# Side-chain changes in a minibinder against a bacterial TIGR00153 family protein

The binder covers a helical surface in the C-terminal part of its target, a bacterial TIGR00153 family protein. Aspartates and glutamates dominate this surface, with a few nonpolar and basic residues among them. The binder has 65 residues in three helices and meets the target with the first two.

Target sequence: MLWKRQREIENLVFEHLERVDESLQYFIQSINAYVRDGDIEKADKLALETHRSEGRADDVRRRVEAQLLSGALMPTSRRDILQLVDQVDRLANAAEDALDHLLIQQIKIPDVIQASILEIGTKTELIFAHVKDAIGNLFKTMEAALKHTVEIERLESEIDHIERQILKKLFQQDIDLAHKLQINSFVGSIVELSDRAEDLSDHIELMVAQKHL

Starting binder sequence: NKKIKILVILAKIFFHKLLKNVSKPERKRLKRIFHARLKKAKNPEEKLRILIDLIARVLRVIERQ

Predicted structure:
């Protein structure tokens, strides 16, 4: 009974990770379609898929919550699992917010920063691959999660550096201040995903550290 | 040793939590200093000393707000 309930919750956590991964993949594809390809129609369709996938992720999150609130006993703290799932879910929410910034305003992105924006997207994909692996290791060999939290930290640092370089180039462009601020707000909304992933990796590291106390 | 590595993790987490209390531009600046200094650290003891110094620095920034 208790062992079977624990495995069911673990499977839901992994299912939630897959639903968020799907949402993030559509999010990256939407940014690529808009920024790289100039294809607004495709970007809008992919944004719709991002929203639908986030909805499916939210449904799985609610099922995890219901299982844990029904008194499921876990070797890992109930609080830690709830916090992890909430933090993972918030990555999908941040992706939706970033797409809203970009697509609702139809922000015009200067050529000089397009490659850098796309690079942030690529590194965000890598970050989430490490998030999935780190969380997977929490249910197997907890110490192995630290290989992935190190990579998440490194990638987040690289994204912050790219953001700083974008800002330097942006404020050299011959466009009005409102346009510069609009682009800065959008870039900040993309970078929010890696900031949240860093918070998640800190939580994972704390869980590992607590097990060794 | 193993206990020093755990303390490095806890200090880093505490540092990141403190950064939530400063402005976003200051947070990004302090994180750049953090990454640059920790990349050069050769052992966990040096990492811990760096983190203690950075924590003290963040606390002074928070006090001046």
């Amino acid at each position: 009974m208790l062992w079977k309930r624990q495995r069911e919750i673990e499977n839901l956590v992994f299912e939630h990770l897959e639903r968020v991964d799907e949402s993030l993949q559509y999010f990256i594809q939407s940014i690529n379609a808009y920024v790289r390809d100039g294809d607004i129609e495709k970007a809008d369709k992919l944004a719709l898929e991002t929203h639908r996938s986030e909805g499916r992720a939210d449904d799985v999150r609610r099922r995890v919550e219901a299982q844990l609130l029904s008194g499921a006993l876990m070797p890992t703290s109930r609080r830690d699992i709830l916090q992890l799932v909430d933090q993972v879910d918030r990555l999908a929410n941040a992706a939706e917010d970033a797409l809203d910034h970009l697509l609702i305003q139809q922000i015009k992105i200067p050529d000089v920063i397009q490659a850098s924006i796309l690079e942030i997207g690529t590194k965000t994909e890598l970050i989430f691959a490490h998030v999935k692996d780190a969380i997977g290791n929490l249910f197997k060999t907890m110490e192995a999660a630290l290989k992935h939290t190190v990579e998440i930290e490194r990638l987040e640092s690289e994204i912050d550096h790219i953001e700083r370089q974008i800002l330097k180039k942006l404020f050299q462009q011959d466009i009005d201040l409102a346009h510069k601020l609009q682009i800065n707000s959008f870039v900040g909304s993309i970078v929010e995903l890696s900031d949240r992933a860093e918070d998640l990796s800190d939580h994972i590291e704390l869980m590992v550290a607590q097990k060794h106390l | 040793n193993k206990k020093i590595k755990i303390l490095v993790i806890l200090a880093k987490i505490f540092f990141h939590k403190l950064l939530k209390n400063v402005s976003k531009p200051e947070r990004k600046r302090l994180k750049r200093i953090f990454h640059a200094r920790l990349k050069k650290a050769k052992n966990p003891e040096e990492k811990l000393r760096i983190l203690i110094d950075l924590i003290a620095r963040v606390l002074r920034v928070i006090e001046r707000q």

All structures and outcomes here come from prediction, with nothing measured in a laboratory. Each trial applies changes chosen by a script to the running best, initially the starting design, and is compared with it.

## The facing sides of helices 1 and 2

Trial 1 pairs I13Y with R32Q. Binder I13, on helix 1, packs against target D202, E205 and L206, while R32, on helix 2, rests against the like-charged target R164. The variant comes out far behind in the prediction. The model cannot place it reliably, so its contacts are unknown. Tyrosine may fit poorly where isoleucine sat, or the packing of R32 may matter despite its charge.

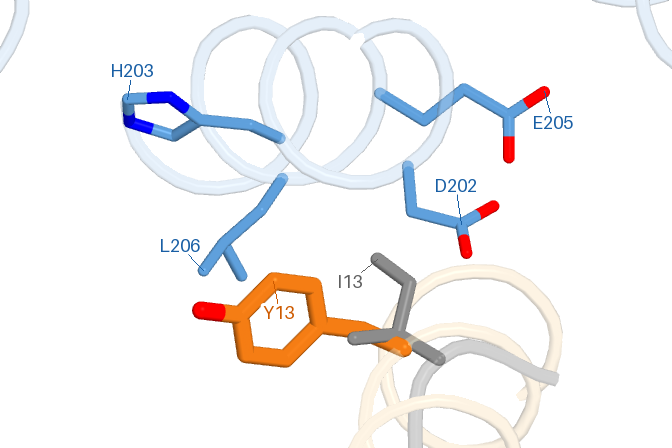
I13Y near target D202, H203, E205 and L206, with the old side chain gray, the new one orange and target residues blue. Each close-up shows one of several predicted models, with close polar atoms joined by dashes; a bond that most other predictions lack is treated as absent in the text.

Trial 2 combines I13K with K28E. Alongside the packing of I13, this concerns the helix 2 lysine that lies against target D160 and forms salt bridges with D160, E163 and D195. The predicted effect is strongly negative, again with no trustworthy placement. A glutamate would probably be repelled by those acids, but the simultaneous loss of I13 could also be responsible.

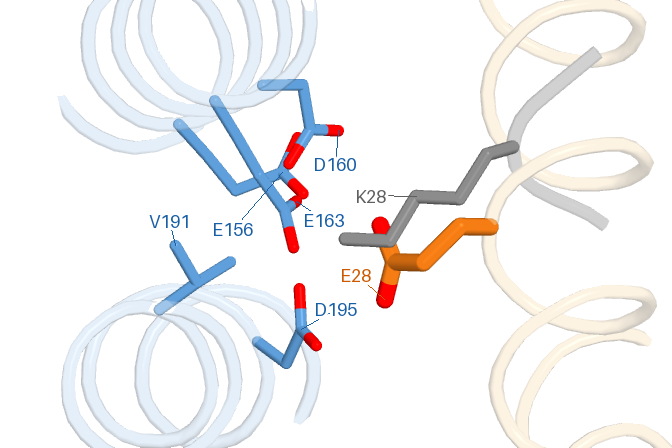
K28E with target E156, D160, E163, V191 and D195.

Trial 3 introduces H16K and H35M. On helix 1, H16 packs against target E198 and D202 and hydrogen-bonds to D202; on helix 2, H35 lies against E153 and S157. Together the changes are predicted to be harmless but bring no gain, and they are not kept. K16 still packs against D202 and forms salt bridges with E153, E198 and D202. M35 keeps the histidine's partners, and binder L10 now touches target A209. The new interactions may simply stand in for the old ones.

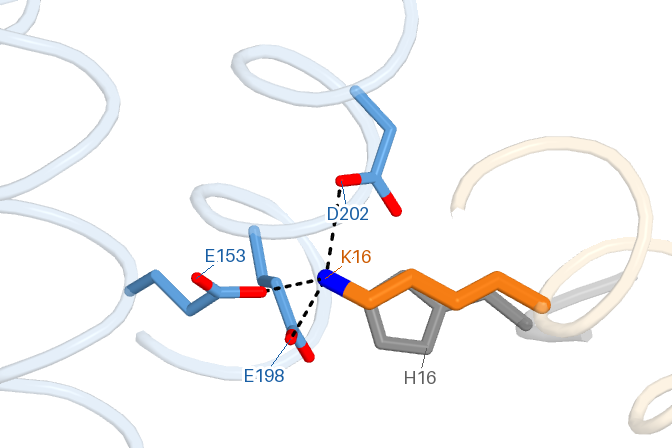
H16K with target E153, E198 and D202.

Trial 4 makes the single change L10W, at a helix 1 leucine that only grazes target L206 and A209. The result is a poorer predicted binder. W10 does pack against L206, and new contacts appear at binder I9, K12 and H35. However, binder I6, H16 and K28 lose their packing against target H212, D202 and D160, respectively. The large ring seems to shift the fit across both helices.

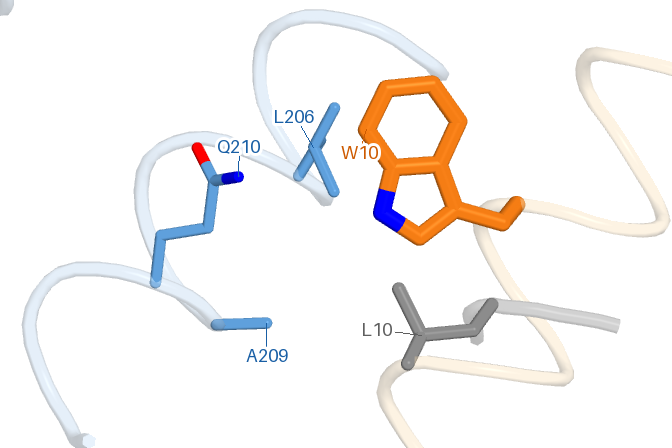
L10W with target L206, A209 and Q210.

Trial 5 joins I13H to K31N. I13 sits against target D202, E205 and L206, and K31, on helix 2, forms salt bridges with E156, D160, D195 and E198. The pair is predicted to be very harmful, leaving the binding arrangement uncertain. Short, neutral asparagine cannot form those bridges, and histidine is more polar than isoleucine, so either change could account for the loss.

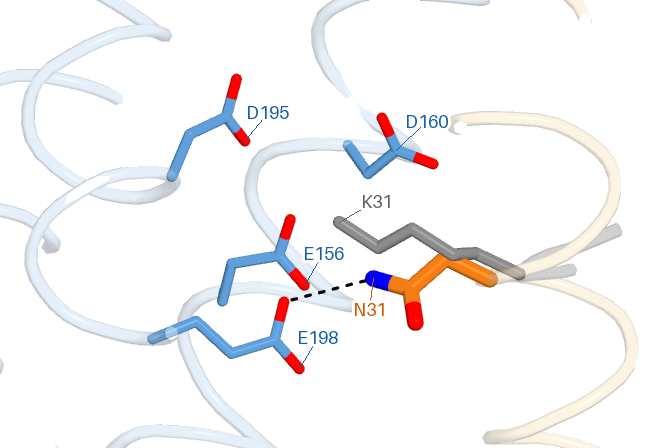
K31N with target E156, D160, D195 and E198.

Trial 6 tests H16V with R32Q, replacing the histidine against target E198 and D202 and the arginine against target R164. This design falls far behind in the prediction and yields no dependable pose. Valine lacks the polar group that histidine and lysine both offer D202. However, R32Q is shared with trial 1 and might explain both outcomes. The starting design remains the running best.

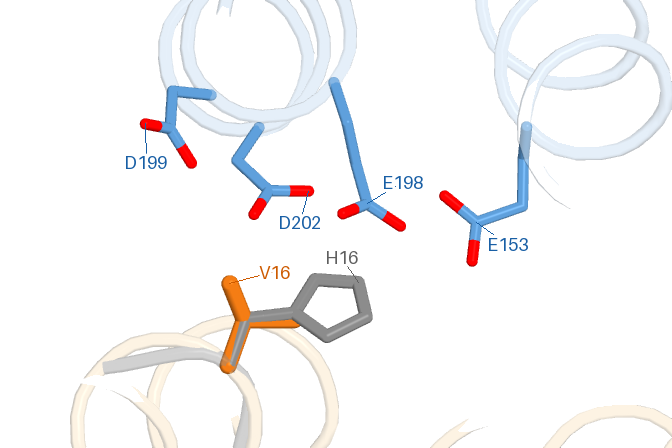
H16V, overlaid on the starting design's pose, with target E153, E198, D199 and D202.

## Along helix 2

Trial 7 changes only the histidine lying against target E153 and S157, through H35W. The variant is a better predicted binder and becomes the running best. W35 retains both partners and also packs against target R154. Its broad ring probably covers more of this patch, and tryptophan is generally well suited to lying alongside an arginine side chain.

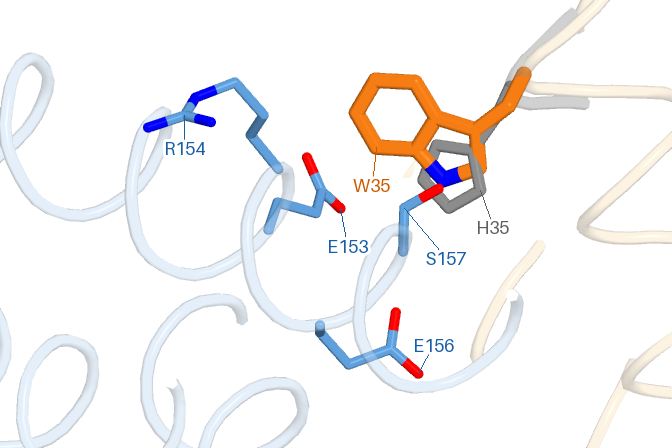
H35W with target E153, R154, E156 and S157.

Trial 8 adds K24R and F34R. In the running best, K24 forms a salt bridge with target E192, while F34 no longer has a steady partner. The pair comes out ahead in the prediction, and both changes are carried forward with W35. R24 bridges to target E163 and D195, and R34 to E198. Binder K31 regains its bridge to D195, while K28 loses the one to E163. Arginine's reach and the added positive charge plausibly suit these clustered acids, though the trial does not separate the two contributions.

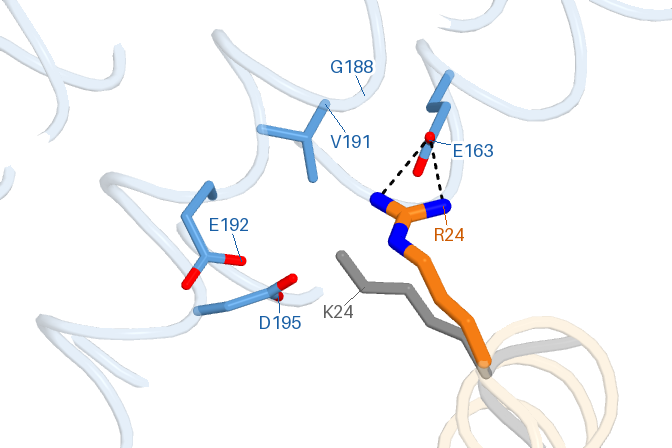
K24R with target E163, G188, V191, E192 and D195.

Trial 9 combines K28H and R34Y. K28 packs against target D160 and bridges to D160 and D195, and R34 bridges to E198. The predicted effect is large and negative. H28 packs against D160 and E163 and hydrogen-bonds to E163, Y34 hydrogen-bonds to E153, and binder R27 picks up a bridge to D195. These contacts apparently do not make up for replacing two positive side chains with largely neutral ones.

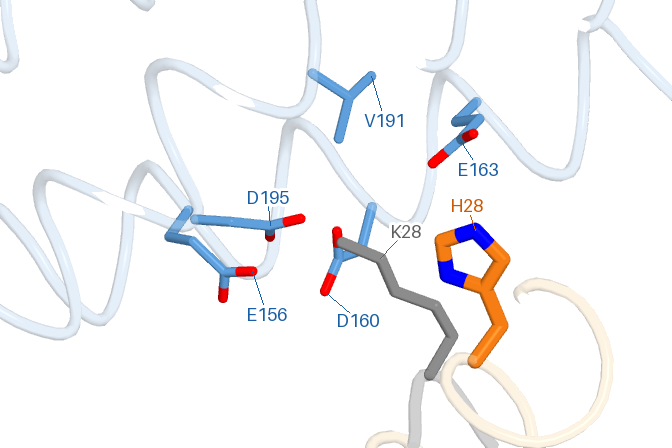
K28H with target E156, D160, E163, V191 and D195.

## The outer helix positions and the helix 2 contact face

Trial 10 makes I4L on helix 1 and I62V on helix 3, where neither isoleucine touches the target consistently. The predicted effect is neutral, and the running best stands. The replacements make no steady contact either, as expected for conservative swaps away from the interface.

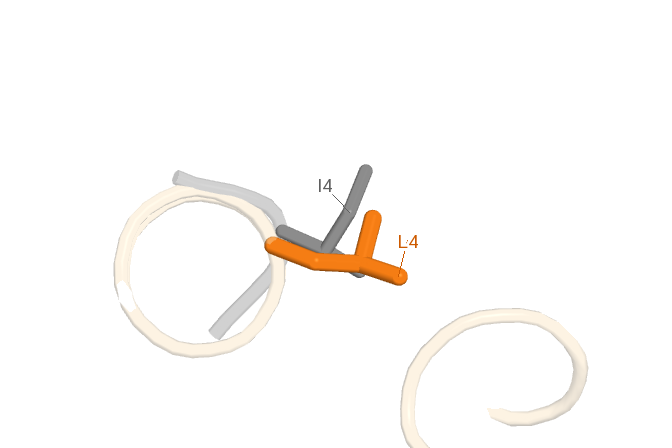
I4L, with no target residue close enough to be drawn.

Trial 11 tests K5H, at a helix 1 lysine with no regular target partner. It comes out level in the prediction and is not adopted. H5 also stays clear of the target, suggesting that a positive charge adds little at this distance from the acids.

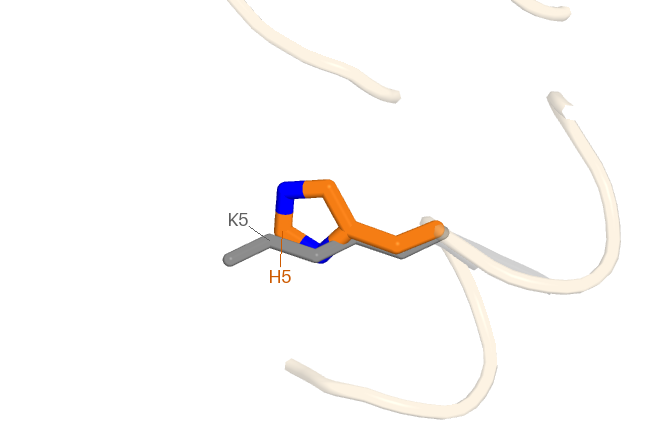
K5H, with no target residue near enough to show.

Trial 12 introduces V61E on helix 3, where the valine has no lasting contact with the target. The variant is an equivalent predicted binder and is set aside. E61 gains no partner and is presumably too remote to be repelled by the acidic surface.

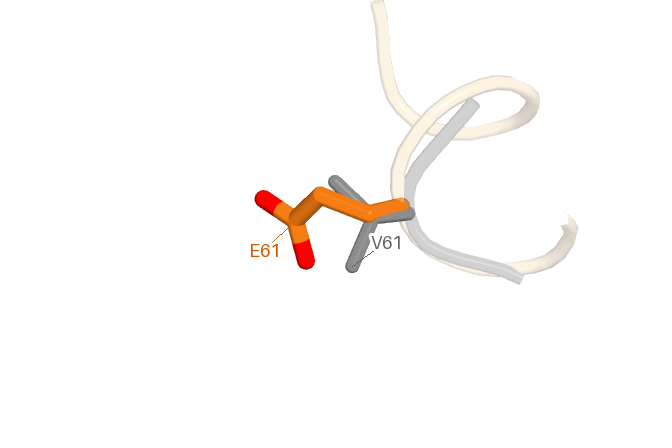
V61E, with no target residue in range.

Trial 13 makes R24M, replacing the helix 2 arginine that bridges to target E163 and D195. The change is predicted to be highly harmful. M24 has no steady contact. Binder K28 takes up the bridge to E163 but stops packing against D160, and R34 gains contacts with E153 and E156. Because methionine is long but uncharged, the loss points to a need for positive charge here.

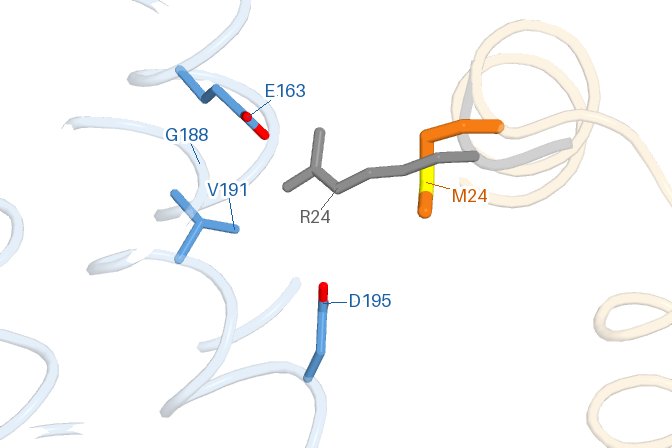
R24M with target E163, G188, V191 and D195.

Trial 14 pairs N1S, in the binder's N-terminal loop, with K5H; neither original residue engages the target steadily. The changes are predicted to be harmless, without benefit, and are dropped. Both positions remain out of contact, and a new hydrogen bond from binder R34 to target S157 makes no evident difference.

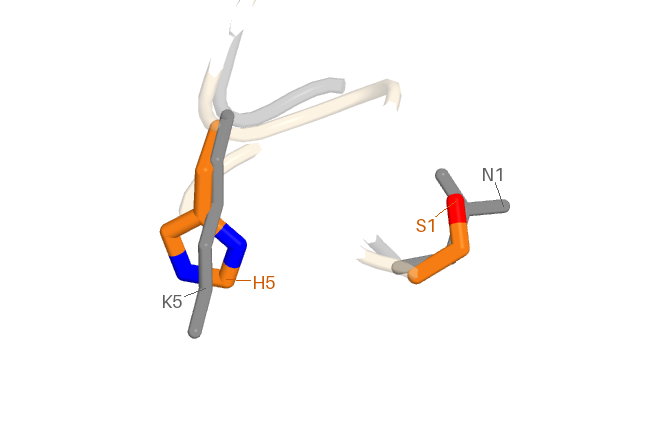
N1S and K5H, with no target residue close enough to appear.

Trial 15 tests K28A alone, at the lysine that packs against target D160 and bridges to D160 and D195. The variant is a much poorer predicted binder. A28 still touches D160, but both bridges are gone. Packing also shifts: binder I9 and L10 gain target L206 and R24 gains G188, while I6 loses H212, I13 loses L206 and H16 loses D202. Together with the glutamate and histidine variants, this suggests that the charge of K28 helps hold the binder in place.

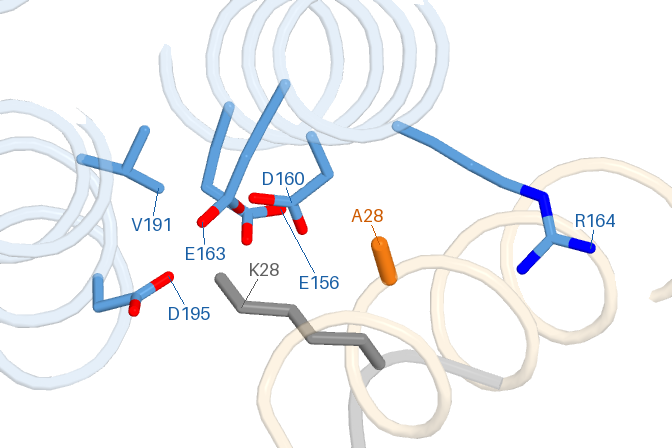
K28A with target E156, D160, E163, R164, V191 and D195.

## The resulting interface

The overall best is the trial 8 design, carrying K24R, F34R and H35W. It comes out far ahead of the start in the prediction, and its interface is modelled with confidence.

Final binder sequence: NKKIKILVILAKIFFHKLLKNVSRPERKRLKRIRWARLKKAKNPEEKLRILIDLIARVLRVIERQ

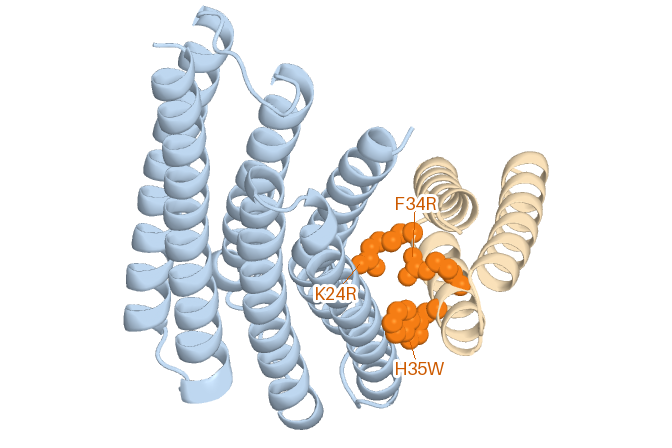
The final complex, with the target pale blue, the binder pale orange and side chains that differ from the start as orange spheres.

The predictions favor long, positive side chains on binder helix 2, facing target E156, D160, E163, D195 and E198. Single changes support R24 and K28, whereas the evidence for K31 and R34 comes from paired changes. They also favor tryptophan at binder position 35, against target R154 and S157.

On helix 1, the best design packs I6 against target H212, I9 against E205 and I13 against D202, E205 and L206. Binder K12 and K20 add salt bridges, and H16 hydrogen-bonds to D202, with lysine tolerated there alongside H35M. Keeping I13 and R32 is prudent, since every variant lacking either falls far behind, although neither is changed alone.

The predictions argue against tryptophan at binder position 10 and against removing positive charge that meets the target's acids. The changes tried at positions 1, 4, 5, 61 and 62, away from the contact surface, make little predicted difference.